# Reading a nanobody interface on a stress-response A/B barrel protein

The starting design is a 115-residue nanobody (VHH) modelled against a stress-response A/B barrel domain-containing protein from Mycosphaerellales.

Starting design: QLQLVESGGGLVQAGGSMRLSCAASRNIESFDVGWHRQAPGKQRELVAKILDGVPVYADSVKGRFTISRDNTKNTVYLQMNSLKVEDTAVYYCAAEDWLSGATYWGQGTQVTVSS

Target, possibly one domain of the full protein: MPIQRSTCFKLKSPEDAQNMIDAYKTVEQTQQRVSVPLQRAETDSRTYTESEHSTQDGKPYILSVRAHRTLDDPRSQGYNFIANTTFANMEDVKYYDEHCEAHQKLKVFAKDKVAGPPLVLHVET

This is the structural model for those sequences.
């Protein structure tokens, strides 16, 4: 069952919204899940023989990434930015939170731009 | 989940130095990390933390203790110099995830400073 995740942020400054949109585009473009062993095209066997903790090319695993400024509404309770990410299952959600390098970089980038913990909601679709 | 394991504690003479290490089970670069301590009969108190890349120290340890981190090793350090008997405590590593608000604690390591 696909999982849709909405992450709502309170950005400290409206001008950071475009930087956050660009950061989520980078997540979309660079996200990957590494499995061990990772099957690459057979013509690239040298990458396969690296260290015991094998560096391997990953595969895209996030089905959709969209991020937007919200429109003004007094009921928004200070939330002014939303990211919507779709995953195939909760295992991929756990990978996103715990291991995904693209998401890790986003979390480092975003940390000083938000005014508090985000609201995170998951639904099965 | 995140697991934290402290090491480096033990017995040291007053005036001595000791370095504590805290190994994390996964990448904690986005976490706020710190050290707390609890002396017998007292409440746990903050010793040092890195907040948004900036070290913050309790007044009782300023100039003597240095917190640092090595994100490539998922490790947090506490260098303790000029140790005093009153520094005797169990020292706990802490990591706070700003995204979830969760705080993770290690099991603690004993530091005993003898006169």

Numbering runs sequentially along each chain and follows no antibody scheme. All structures and outcomes here come from computation rather than measurement.

The nanobody sits where a target helix meets strands and a loop. Its CDR1 lies along the helical side: R26 rests on target E98, N27 hydrogen-bonds to target Q104, and E29 touches target V108. Binder S30 lies against target K107 and makes a backbone hydrogen bond to target K111, which also forms a salt bridge with binder D32. From CDR3, W98 nestles among target F9, K107, A110, K111, V114 and P118, while L99 leans on target K107 and P118.

Each design makes one change to the reference, the best design so far, and is compared with it.

## CDR1 and CDR3 around target K111

The F31V design is predicted to bind the target less avidly than the reference. In CDR1, F31 only grazes target K111, yet with valine the nanobody has no reliable placement. So little contact cannot explain the loss, and the ring may instead support the shape of its own loop.

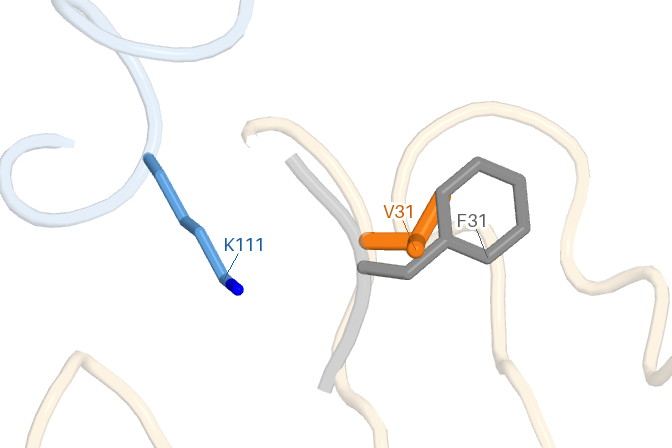
F31V beside target K111, with the old side chain gray, the new one orange and the target blue. Only one of the repeated predictions is pictured each time, with dashes for its possible hydrogen bonds; the text counts only contacts that most of the models share.

Relative to the reference, W98F is expected to bind worse. This CDR3 tryptophan covers a largely nonpolar patch and hydrogen-bonds to the backbone of target K107. Phenylalanine is smaller and has no ring NH to donate, which may be why no convincing complex emerges.

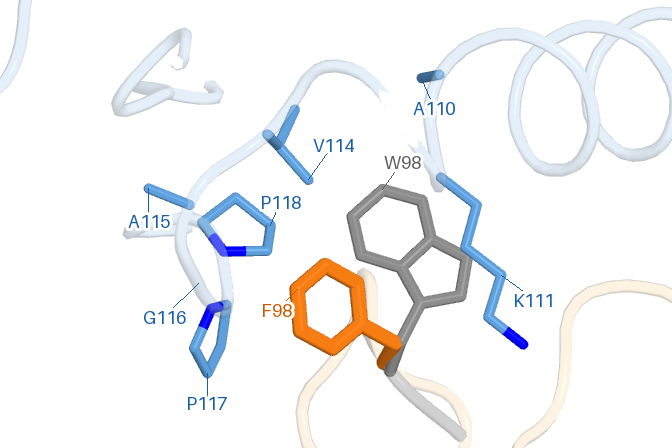
W98F with target A110, K111 and V114 through P118.

The predicted effect of D32W on binding is negative. In CDR1, D32 pairs its negative charge with target K111. Tryptophan is bulky and cannot form that salt bridge, a plausible reason why the binding mode becomes uncertain.

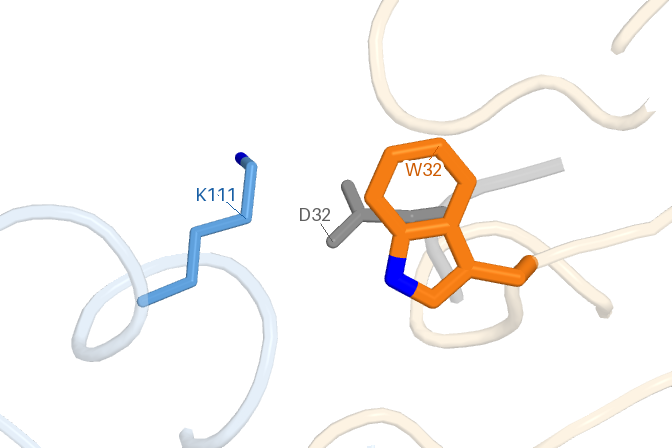
D32W beside target K111.

Incorporating S30F is expected to reduce affinity. Serine sits close against the helix at target K107 and K111, where a phenyl ring may find no room. The model does not settle on a position, so crowding remains an inference.

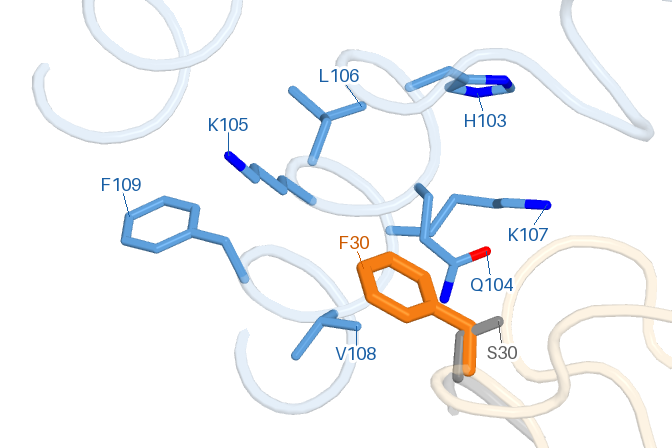
S30F laid onto the earlier design's pose, with target H103 through F109.

The S30G design is predicted to bind less avidly than the reference, and it too lacks a dependable pose. Glycine could still make a backbone hydrogen bond, but it offers target K107 no side chain and may loosen CDR1. Avoiding bulk is apparently not enough here.

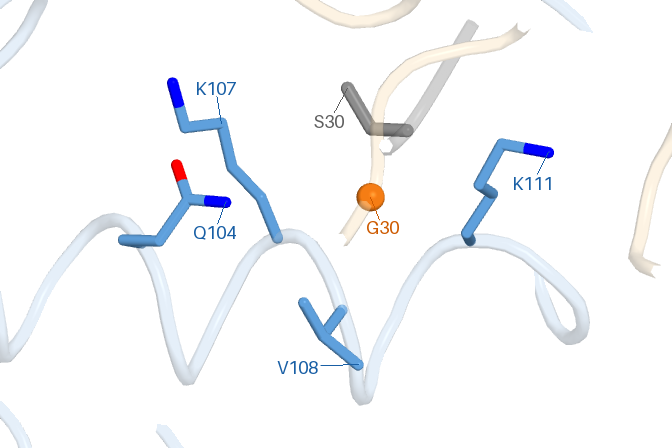
S30G with target Q104, K107, V108 and K111.

## CDR2 and the neighbouring CDR1

Relative to the reference, D52N is predicted to bind better. Both aspartate and asparagine at this CDR2 position merely brush target K111, so the contacts do not explain the gain. The change removes a negative charge while preserving size, perhaps easing repulsion from the binder's other acidic residues. N52 is carried forward in the new reference.

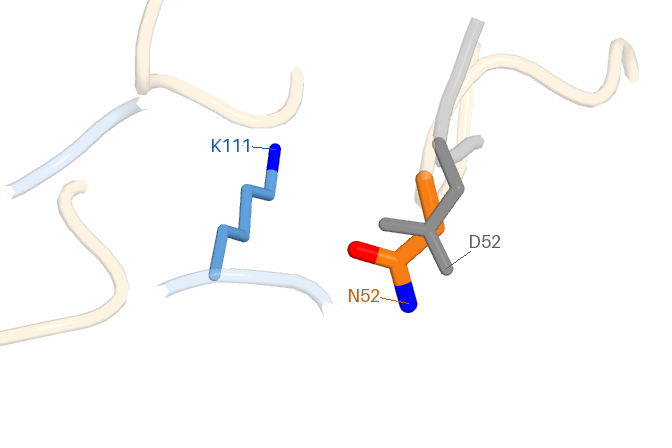
D52N beside target K111.

The predicted effect of S30A on binding is roughly neutral. Alanine still touches target K107 but loses serine's contact with target V108 and the backbone hydrogen bond to K111. Binder R26 and N27 also let go of target E98 and Q104. Meanwhile, binder D97 gains a salt bridge to target K107, and binder L99 reaches target F9. These shifts may cancel out, and the reference keeps serine.

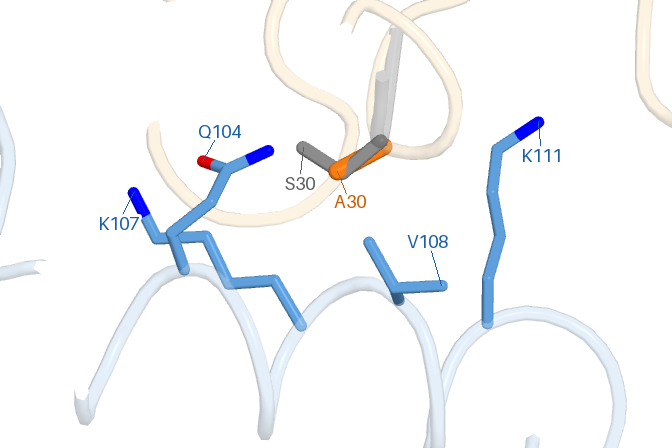
S30A with target Q104, K107, V108 and K111.

Incorporating F31L is expected to reduce affinity sharply. The faint contact with target K111 gives way to a complex that cannot be modelled with confidence. Leucine and valine are both hydrophobic, so their results suggest that CDR1 depends on the size or flat shape of phenylalanine.

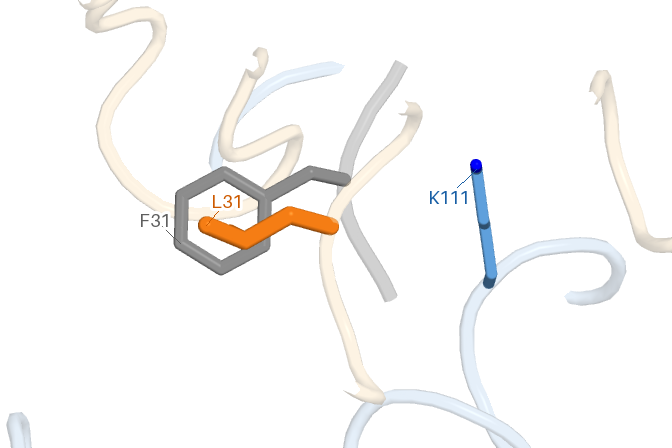
F31L beside target K111.

## The CDR3 loop

The W98Y design is predicted to bind far less avidly than the reference. Tryptophan spans the surface from target F9 to the helix at K107, A110 and K111 and the loop at V114 and P118. Tyrosine yields no reliable placement. Its smaller ring probably fills this space poorly, and its hydroxyl may be costly to bury.

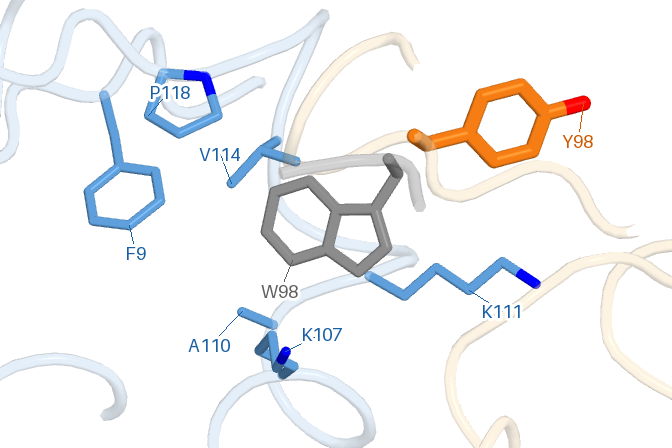
W98Y with target F9, K107, A110, K111, V114 and P118.

W98F, now made alongside N52, is expected to bind worse than the reference, and the pose is again uncertain. In this reference, W98 keeps its packing without a steady hydrogen bond to target K107. That suggests the broad indole surface matters in its own right.

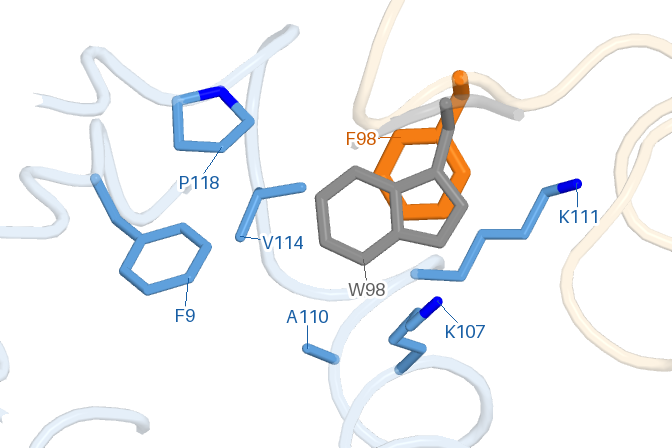
W98F with target F9, K107, A110, K111, V114 and P118.

The computed effect of L99K on binding is strongly negative. Leucine lies against target K107 and P118, whereas the lysine design finds no convincing position. A positive charge beside target K107, on an otherwise largely nonpolar surface, probably brings both repulsion and a penalty for shedding water.

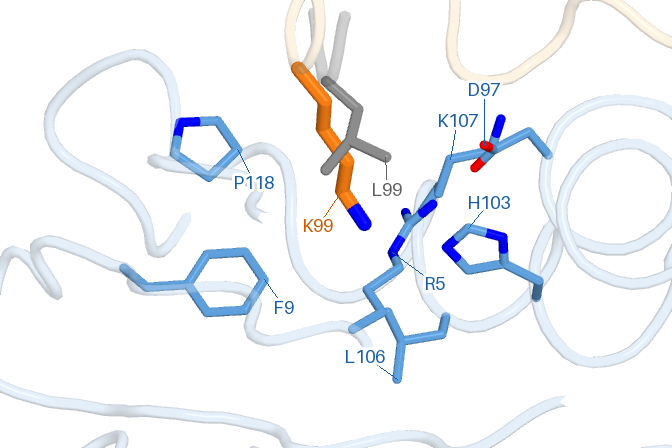
L99K laid onto the earlier design's pose, with target residues including R5, F9, H103, K107 and P118.

Incorporating E96W is predicted to boost affinity. Neither residue makes a lasting target contact from this CDR3 position, so the interface offers no direct explanation. Tryptophan might brace the loop, or removing another negative charge might help. W96 joins N52 in the reference.

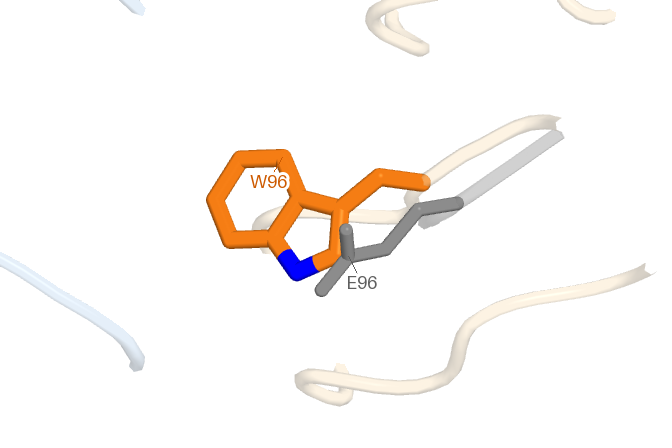
E96W, with no target residue close enough to be drawn.

## CDR1 and CDR2 beside the helix

S30A, repeated with W96 present, is predicted to bind less avidly than the reference. Alanine retains the contacts with target K107 and V108 and the backbone hydrogen bond to K111, leaving the loss unexplained. The same change was neutral earlier: a result can depend on the rest of the binder.

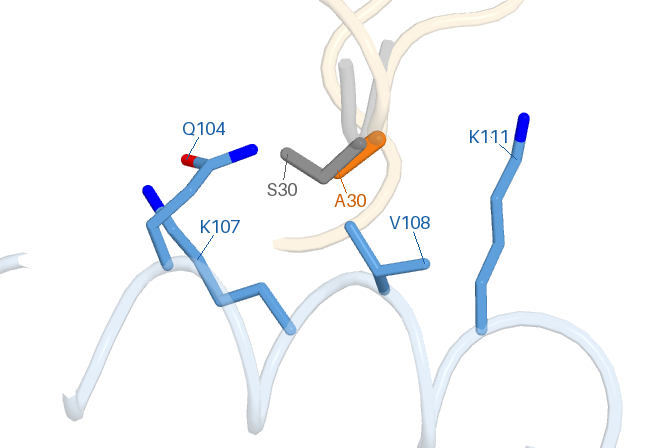
S30A with target Q104, K107, V108 and K111.

Relative to the reference, N52Q is expected to bind much worse. Glutamine skims target K111, as asparagine does, and adds only a glancing touch on target K12. These contacts hardly account for so large a drop. Because the amide is retained, the extra length or flexibility is the likelier cause.

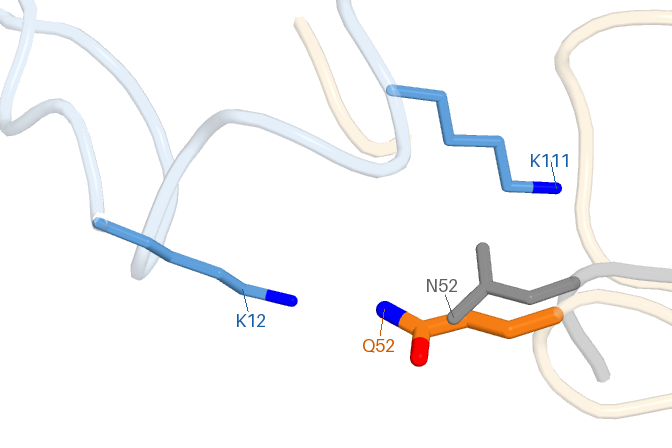
N52Q with target K12 and K111.

## CDR3 between helix and strands

The predicted effect of L99F on binding is strongly positive. Phenylalanine keeps leucine's contacts with target K107 and P118, and extends to T7, F9 and V120 on the target's strands and H103 on its helix. A broad, uncharged ring appears to fill this space better than leucine, without the charge that lysine brings. Binder N27 loses its hydrogen bond to target Q104, apparently an affordable cost. F99 is carried forward.

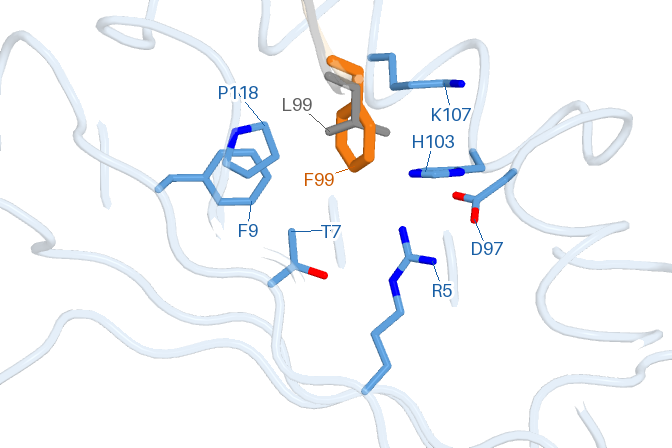
L99F with target residues including T7, F9, H103, K107 and P118.

Incorporating W98Q is expected to reduce affinity greatly. Glutamine touches target K111 and hydrogen-bonds to its backbone, but gives up tryptophan's contacts with target F9, K107, A110 and V114, including the bond to the K107 backbone. Binder F99 shifts toward target A110 and K111 and away from T7 and V120. Tryptophan therefore seems both to fill its own site and to keep its neighbour in place.

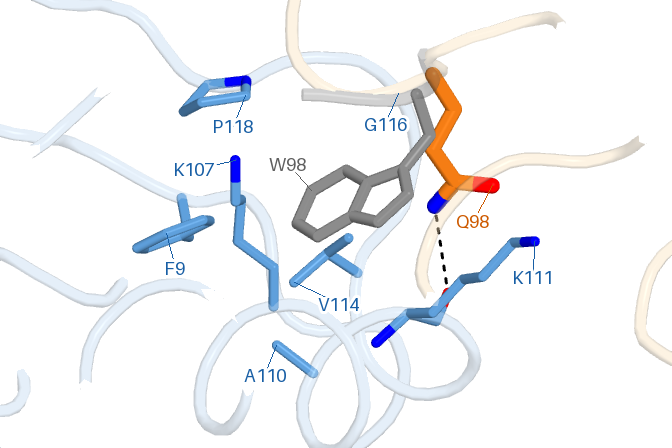
W98Q with target residues including F9, K107, A110, K111 and V114.

## The polar rim

The E29D design is predicted to bind about as well as the reference. The shorter CDR1 side chain trades contact with target V108 for target Q104, and binder N27 regains its hydrogen bond to that glutamine. This edge seems to accept either arrangement, and the reference keeps E29.

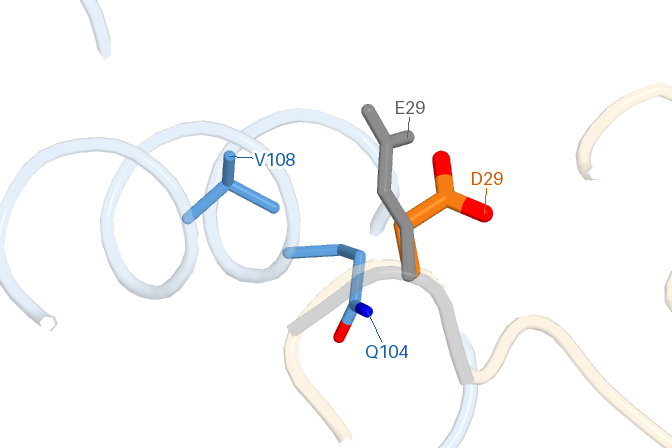
E29D with target Q104 and V108.

Relative to the reference, N52W is expected to bind far worse. Asparagine scarcely meets target K111, and with tryptophan the nanobody has no trustworthy placement. Together with the glutamine result, this suggests that CDR2 needs a short side chain here.

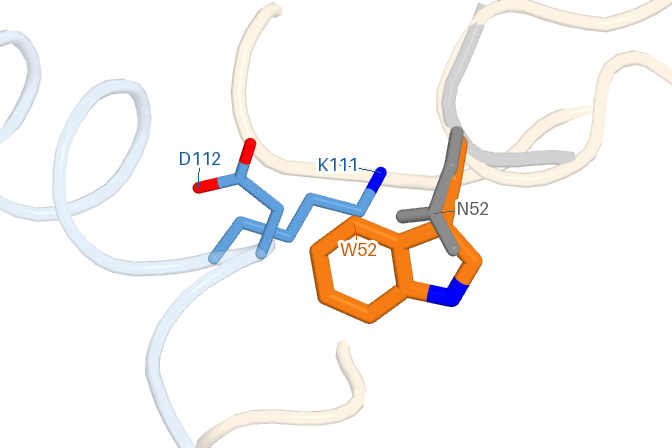
N52W laid onto the earlier design's pose, with target K111 and D112.

The computed effect of D32L on binding is strongly negative. Leucine cannot form the salt bridge to target K111, and no dependable complex results. It is much nearer to aspartate in size than tryptophan is, so the missing charge is the simplest explanation for both results.

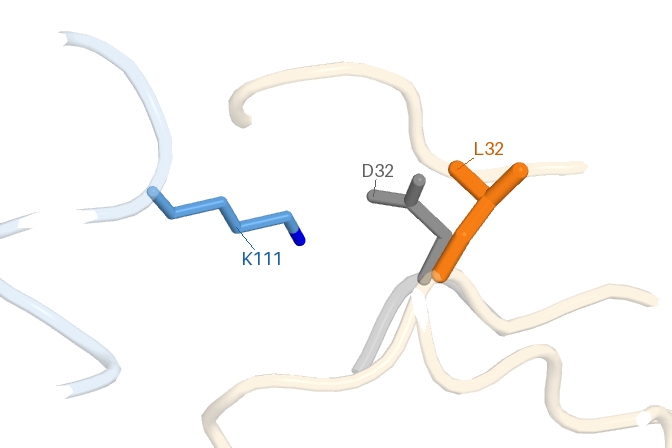
D32L laid onto the earlier design's pose, with target K111.

## The whole interface

The best design overall carries D52N, E96W and L99F. It is predicted to bind far better than the starting design, and its interface is modelled with confidence.

Final design: QLQLVESGGGLVQAGGSMRLSCAASRNIESFDVGWHRQAPGKQRELVAKILNGVPVYADSVKGRFTISRDNTKNTVYLQMNSLKVEDTAVYYCAAWDWFSGATYWGQGTQVTVSS

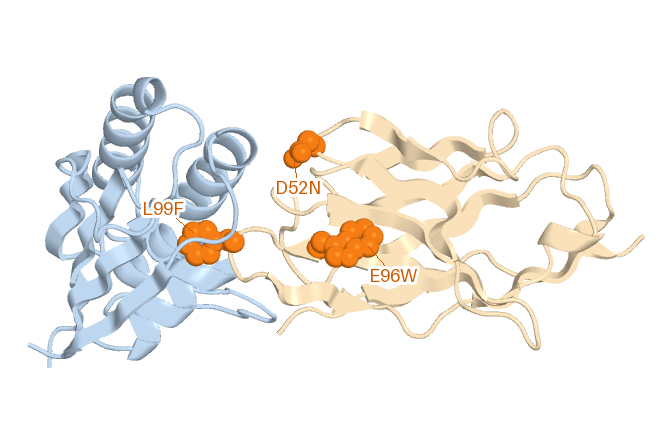
The final complex, with the target pale blue, the binder pale orange and the side chains that differ from the start as orange spheres.

The predictions favor neighbouring aromatic residues in CDR3 as the core of the interface. Binder position 98 needs tryptophan, set against target F9, V114 and the helix around K107. Position 99 does best with phenylalanine, which reaches the target's strands at T7, F9 and V120. In CDR1, the predictions favor aspartate at 32 to pair with target K111, and serine at 30 to fit against the helix. Binder Q1 and R26 rest on target E98 at the edge, and binder position 29 accepts either acidic residue.

Binder positions with little or no target contact matter too: the predictions prefer phenylalanine at 31, asparagine at 52 and tryptophan over glutamate at 96. They argue against smaller side chains at 98, a positive charge at 99, hydrophobic replacements at 32, glycine or a bulky ring at 30, aliphatic residues at 31, and longer side chains at 52.